Side-chain swaps in a minibinder against an archaeal DUF4440 protein

The site on the DUF4440 domain-containing protein from a Nitrososphaeria archaeon posed a problem of mixed chemistry. Leucines, prolines and aromatic rings lay among acidic residues, arginines and accessible backbone groups, so a binder had to cover nonpolar surface without stranding polar atoms. All structures and binding outcomes described here were computed, not measured.

Target sequence: MRLWRRSRGGSLRETLGWSARWSSLKTSDRRGGGLGGGSEEREALEAILDVYEAMRAKDSERLISRHVKSGYSLFNDAPPYELLQDEDALRLKLSLMSQVQDLSYSVKEQGVEVLGDVAIVLYELEMSGLLVYQYRFEGSRWIRSARCTAVLKKEEGVWRIAHEHFSAPYPTRSST

Starting binder, 76 residues: RVRVELDDDDLSVERLADALQRLSDAAGDLTDEEQRFRSAVAYSIIYAGAASDPDRKRRSLRAAAEEIREFQDFLQ

Structure prediction before any mutation:
């Protein structure tokens, strides 16, 4: 039942893009807060960035390791917009990771607040890649622009995502 | 334009993906707005494929089918 039994280290191939995004956060955002100071806010943001890097690198253990051991939930920015919980919520991310090739991402942090062992990370997400269904070679461009409120919990010294709410930054079709 | 027929009693991720691909192929170059719509439809199909609960999977497949029908109309 539980999904996080293995983990792997990250990829260094994206260091330039990672460094640029990190540098932008350092220069443009001084809103870090809470009792943990700058290092806790940085570590919470790192957990978010680690997810997208894991998706790009196809590292399922790394992806899973950044979510709470149980109780992860998600409101998605695409229909049917219902709450996904536990295994289904993680399976959506794993399915997206496996079906989008050449994934690129950009995270623009808007705020980090640490409240003891809980953190709130607000960010804007851009993702793109080549969508391939069941290894058909007629891939199409896939793009996603979203805003996220992420709630993280520190478990055993590790910041892990407990809940995410994604919304589109522009109107989309309503679900049926 | 190409039209697709989707039977709500015979839906699968493969049938939905095939329908979306057929509409995309027929449409050719998409506008930015059409590309975003297609991307959201594709994500809904992935959503349905990820569902493990049978009732949620059925609802999600039907929701994705409706998104495909809406995308088809949008391309008109």
């Amino acid at each position: 039942m539980r999904l996080w039994r293995r983990s792997r280290g990250g990829s260094l191939r994206e260091t330039l893009g990672w460094s640029a995004r990190w540098s932008s956060l350092k220069t443009s955002d001084r809103r870090g807060g809470g009792l943990g100071g700058g290092s806790e806010e940085r570590e919470a943001l790192e957990a978010i960035l680690d997810v997208y890097e894991a998706m790009r690198a196809k590292d399922s253990e790394r992806l899973i390791s950044r979510h709470v051991k149980s109780g992860y939930s998600l409101f998605n920015d695409a229909p049917p917009y219902e709450l996904l919980q536990d295994e289904d919520a993680l399976r959506l991310k794993l399915s997206l990771m496996s079906q989008v090739q050449d994934l690129s991402y950009s995270v623009k942090e808007q705020g980090v607040e640490v409240l003891g062992d809980v953190a709130i990370v607000l960010y804007e997400l851009e993702m793109s890649g080549l969508l391939v269904y069941q290894y058909r070679f007629e891939g199409s461009r896939w793009i996603r622009s979203a805003r996220c409120t992420a709630v993280l919990k520190k478990e055993e010294g590790v910041w892990r995502i407990a809940h995410e709410h994604f919304s589109a930054p522009y109107p989309t079709r309503s679900s049926t | 334009r190409v039209r697709v027929e989707l039977d709500d009693d015979d839906l699968s991720v493969e049938r939905l993906a095939d329908a979306l691909q057929r509409l995309s192929d027929a449409a050719g170059d998409l506008t930015d707005e059409e590309q975003r719509f297609r991307s959201a439809v594709a994500y809904s199909i992935i959503y349905a494929g990820a569902a493990s609960d049978p009732d949620r999977k059925r609802r999600s497949l039907r929701a994705a089918a409706e998104e495909i029908r809406e995308f088809q109309d949008f391309l008109q």

The binder had three helices. Helix 2 supplied most of the contacts, helix 1 reached the target's Tyr133 and Arg136, and helix 3 formed salt bridges with the target's Glu82, Asp88 and Arg173. Each trial made paired swaps in the running best, initially the starting binder.

Trial 1. With S39V and E70K, predicted binding deteriorated sharply. Binder Ser39, in helix 2, had hydrogen-bonded to target Trp142 and the backbone of Ile143, while Glu70, in helix 3, had paired with target Arg173. Valine lacks a hydroxyl and lysine reverses the charge, so either could have been responsible. The variant could not be placed reliably on the target and was dropped.

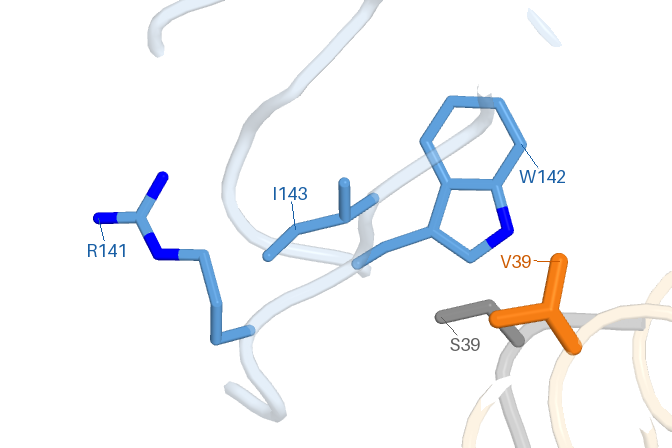
S39V beside target Arg141, Trp142 and Ile143, with the old side chain gray, the new one orange and target residues blue. These views use one predicted model apiece and draw its polar contacts as dashes; some don't hold up in repeat predictions, and the text doesn't count them.

Trial 2. Bearing L20N and Y43I, the binder was predicted to bind less strongly. Its Tyr43, in helix 2, had rested against target Asn76, Ala78, Leu92, Leu96, Trp142 and Arg144. Isoleucine retained only Ala78, Trp142 and Arg144, suggesting that it was too short to span this pocket. In helix 1, Leu20 had lacked a stable partner, and asparagine only grazed target Tyr133. Neither swap was kept.

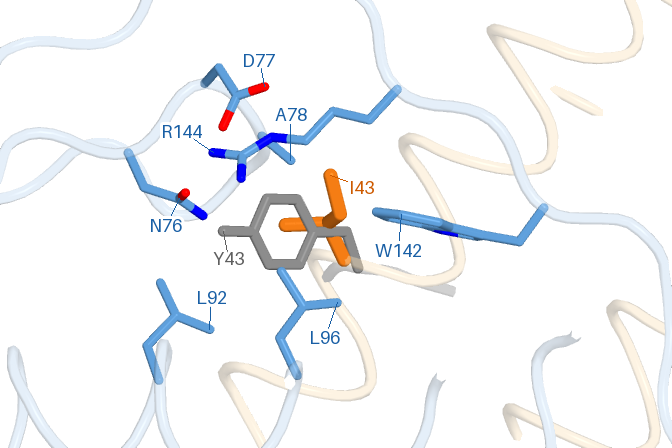
Y43I among target Asn76, Ala78, Leu92, Leu96, Trp142 and Arg144.

Trial 3. When S39N and S60A were introduced, modelled binding declined. Binder Asn39 preserved the serine's contacts, but nearby Gln35 lost its hydrogen bond to the backbone of target Arg141, and both Gln35 and Arg36 left target Ile143. The larger side chain may have disturbed the fit of helix 2. Ala60, in helix 3, also gave up a faint contact with target Pro80. Both swaps were discarded.

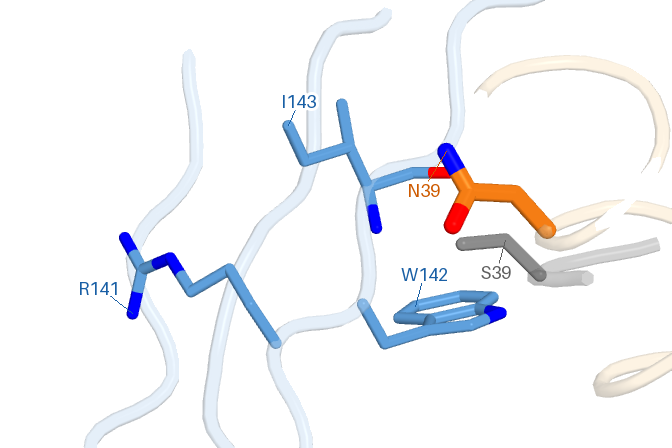
S39N beside target Arg141, Trp142 and Ile143.

Trial 4. Y43I with R59M gave what was likely a poorer binder than the running best. Of the tyrosine's partners, Ile43 held only target Trp142 and Arg144, while uncharged Met59, in helix 3, forfeited the salt bridge to target Glu82. A new bridge from binder Arg36 to target Glu126 evidently did not compensate, and the pair was dropped. Two setbacks with Y43I pointed to a need for the ring, although the swap was never tested alone.

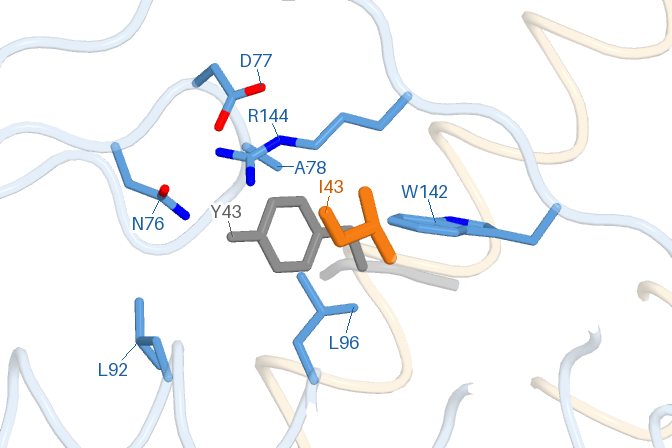
Y43I with target Asn76, Ala78, Leu92, Leu96, Trp142 and Arg144.

Trial 5. With I46T and E67I, predicted binding fell below that of the running best. Binder Ile46, in helix 2, had packed against Ser95, Leu96 and Gln99 on a target helix. Threonine touched Leu92 and Ser95 and hydrogen-bonded to Gln99, but lost Leu96, possibly a poor exchange on a partly nonpolar surface. In helix 3, Ile67 met target Pro79 as glutamate had, while binder Arg56 lost its bridge to target Glu82. Neither swap was retained.

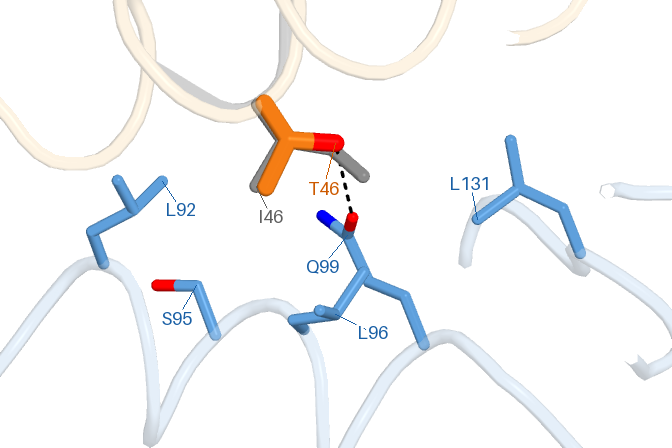
I46T facing target Leu92, Ser95, Leu96, Gln99 and Leu131.

Trial 6. The binder bearing R38W and D53N was expected to bind more strongly. Its Arg38, in helix 2, had merely brushed target Ser140 and Arg141, whereas tryptophan packed against Leu131, Ser140 and Trp142. The broad indole probably covered nonpolar surface that arginine had left unused. Asn53, in a binder loop, only skimmed target Asp88, though removing a negative charge there may also have helped. This variant became the running best.

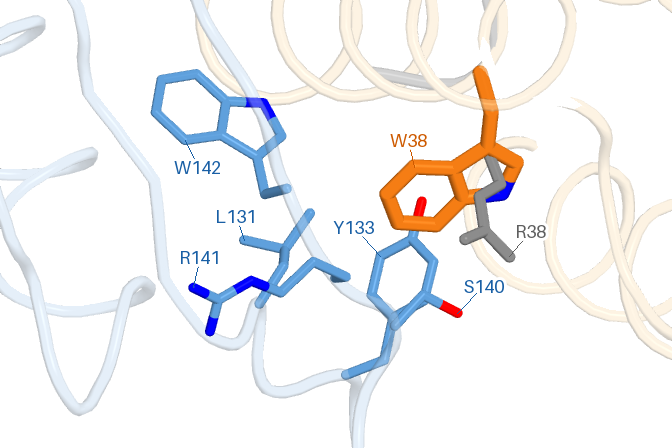
R38W near target Leu131, Tyr133, Ser140, Arg141 and Trp142.

Trial 7. On introduction of D18P and D25F, both in helix 1, computed binding held roughly steady. Binder Asp18 had no persistent contact by then, and proline scarcely reached target Arg136. Phe25 gave up the aspartate's salt bridge to Arg136 and found no replacement, while binder Gln21 gained a hydrogen bond to target Ser140. The bridge appeared dispensable, but the running best was left unchanged.

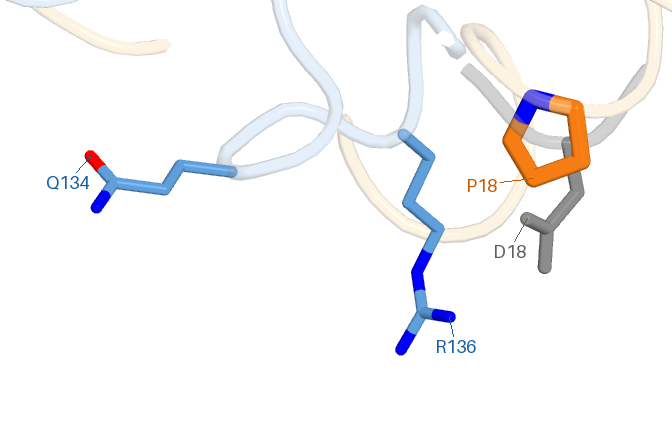
D18P near target Gln134 and Arg136.

Trial 8. L20M with F37Y was likely a weaker binder. Its Phe37, in helix 2, had lain against target Arg173, which tyrosine hardly touched, and Met20 only grazed target Phe137. The binder shifted, parting its Trp38 from target Trp142 and its Ala17 from target Tyr133. That movement may have caused the decline, but the contacts did not show which swap produced it. Both were dropped.

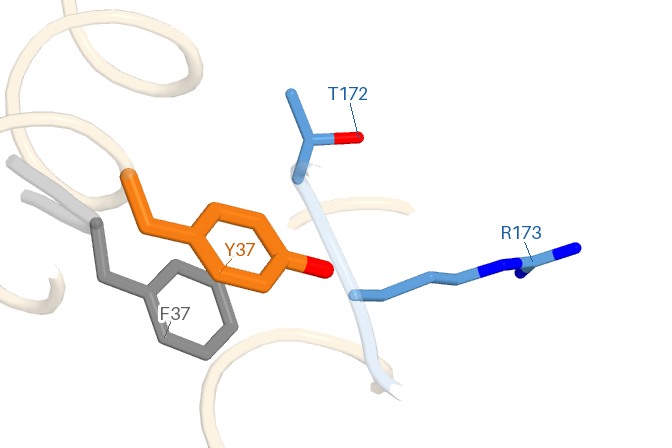
F37Y beside target Thr172 and Arg173.

Trial 9. With D18L and W38T, modelled binding deteriorated. Binder position 18 had no lasting contact before or after, while the small Thr38 lost the tryptophan's packing against target Leu131, Ser140 and Trp142. Together with trial 6, this supported a role for the large ring, and the running best stood.

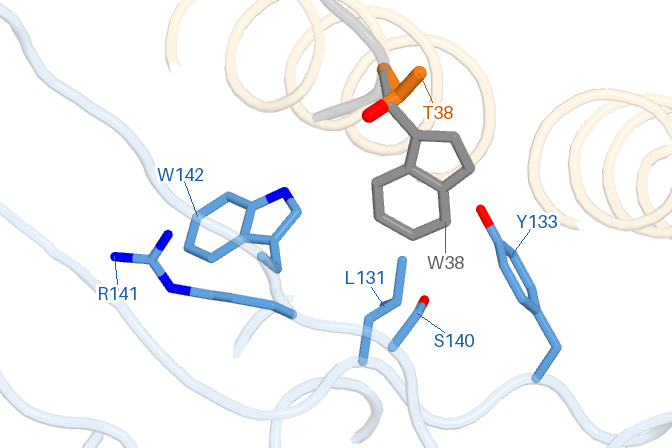
W38T near target Leu131, Tyr133, Ser140, Arg141 and Trp142.

Trial 10. Carrying A17W and S60M, the binder was predicted to bind more strongly. Its Ala17, in helix 1, had touched only target Tyr133, and tryptophan extended to Leu131, beside binder Trp38. Met60 packed against target Pro80, as serine had in the running best, but offered the proline a more hydrophobic partner. Either swap could have helped by burying nonpolar surface, and both were carried forward.

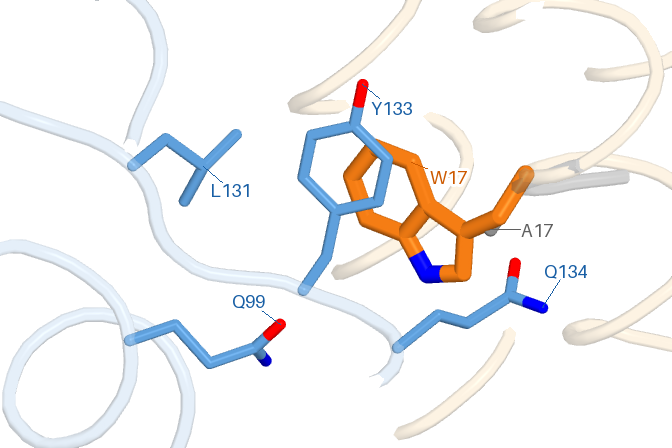
A17W near target Gln99, Leu131, Tyr133 and Gln134.

Trial 11. When Q35L and Y47N were introduced into helix 2, predicted binding improved. Binder Leu35 traded the glutamine's hydrogen bond to the backbone of target Arg141 for packing against Ile143, a suitable hydrophobic partner. Binder Tyr47 had covered target Asn76, Ala78, Pro79, Pro80, Leu84 and Leu92 and bonded to the Pro80 backbone. Asparagine kept only the Leu92 packing and bonded to the Pro79 backbone instead. Elsewhere, binder Glu14 gained a hydrogen bond to target Tyr135, and binder Arg36 reached target Tyr170. The contacts did not readily explain why losing so much packing was tolerated. Both swaps entered the running best.

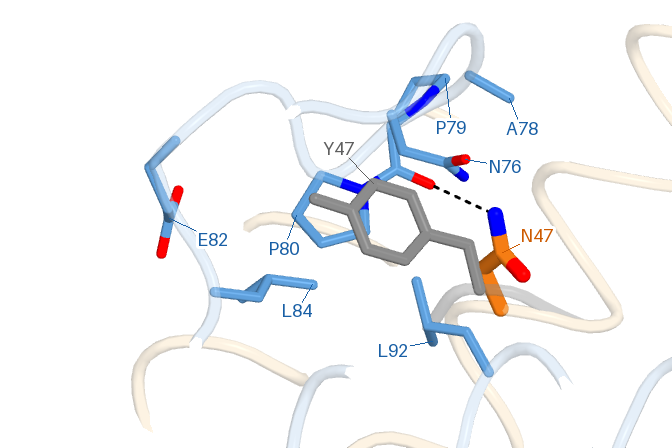
Y47N among target Asn76, Ala78, Pro79, Pro80, Glu82, Leu84 and Leu92.

Trial 12. R36L with N47V gave what was likely a far poorer binder. Its Leu36, in helix 2, packed against target Ile143 and Tyr170 as arginine had. Val47 kept target Leu92 but could not hydrogen-bond to the Pro79 backbone, and binder Glu14 lost its bond to target Tyr135. These modest changes did not account for so large a drop, though the lost charge or valine's weaker helix preference may have contributed. The pair was discarded.

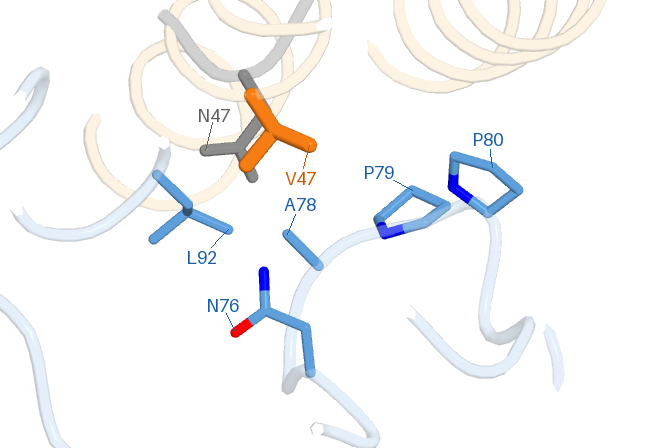
N47V with target Asn76, Ala78, Pro79, Pro80 and Leu92.

Trial 13. With F37R and N47L, expected binding stayed about level. Binder Arg37 kept the phenylalanine's contact with target Thr172 but left Arg173. Like valine, Leu47 touched target Leu92 without bonding to Pro79, and binder Glu14 again lost its bond to target Tyr135. Those losses alone were therefore unlikely to explain trial 12. Neither swap was adopted.

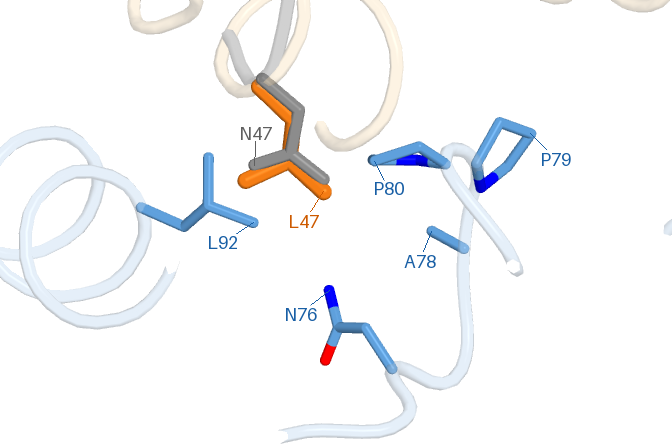
N47L with target Asn76, Ala78, Pro79, Pro80 and Leu92.

Trial 14. Bearing V13I and E14M in helix 1, the binder had essentially unchanged predicted strength. Neither its Val13 nor Ile13 engaged the target consistently. Met14 packed against target Tyr135 without the glutamate's hydrogen bond, again suggesting that this bond mattered little. The running best was retained.

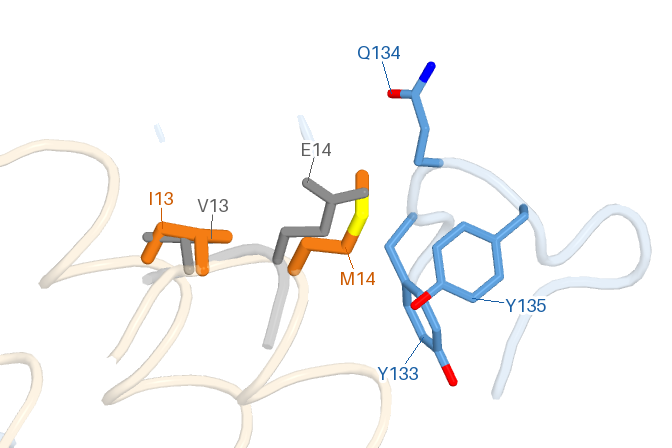
E14M and V13I near target Tyr133, Gln134 and Tyr135.

Trial 15. When A50Y and R56M were introduced, computed binding declined. Binder Ala50, in helix 2, had touched target Arg91, and tyrosine added packing against Ser95 and a hydrogen bond to Gln99. In helix 3, Met56 lay against target Pro80 and Glu82 but lost the arginine's salt bridges to Glu82 and Asp88. Binder Ile46 also left target Leu96, and binder Tyr43 and Ser52 lost hydrogen bonds to target Arg144 and Arg91, respectively. Lost charge pairing or crowding by the new ring could have been responsible, and neither swap was kept.

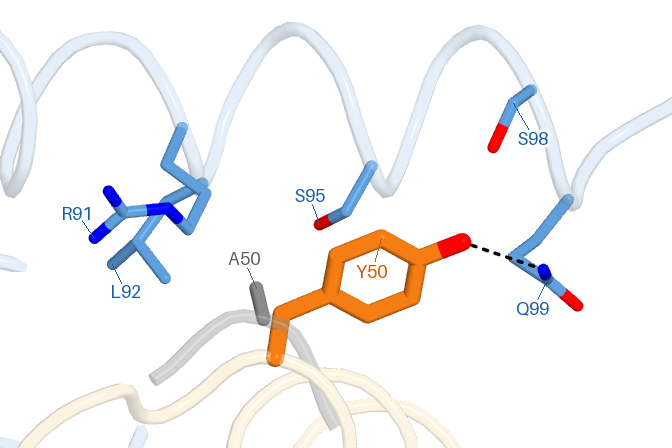
A50Y facing target Arg91, Leu92, Ser95, Ser98 and Gln99.

The best design overall came from trial 11 and carried A17W, Q35L, R38W, Y47N, D53N and S60M. It was predicted to bind far better than the starting binder, with a confidently modelled interface.

Final sequence: RVRVELDDDDLSVERLWDALQRLSDAAGDLTDEELRFWSAVAYSIINAGAASNPDRKRRMLRAAAEEIREFQDFLQ

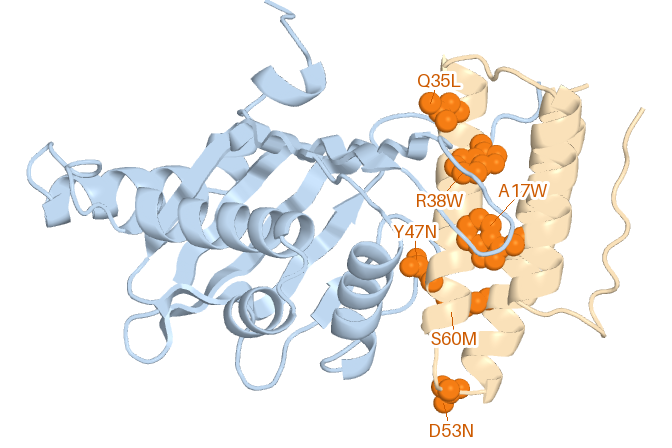
The final complex, with the target pale blue, the binder pale orange and side chains that differ from the start shown as orange spheres.

Although paired swaps left individual contributions uncertain, the predictions favored large nonpolar side chains on the target's hydrophobic patch: binder Trp38 against Leu131, Phe137 and Trp142, and binder Trp17 against Leu131, Tyr133, Tyr135 and Phe137. They also favored an aromatic binder Tyr43 between target Ala78, Leu96, Trp142 and Arg144, with hydrophobic Leu35, Ile46 and Met60 on target Ile143, Leu96 and Pro80, respectively. The preferred polar anchors were a small Ser39 at the target's Trp142–Ile143 strand, and Arg56 and Arg59 at the acidic patch around target Glu82. Binder position 47 accommodated asparagine or leucine, and positions 13, 14, 18 and 25 appeared tolerant. The changes to avoid, by these predictions, were shrinking the rings at binder positions 38 and 43, enlarging Ser39, making Ile46 polar, neutralizing Arg36, Arg56 or Arg59, and reversing the charge of Glu70 near target Arg173.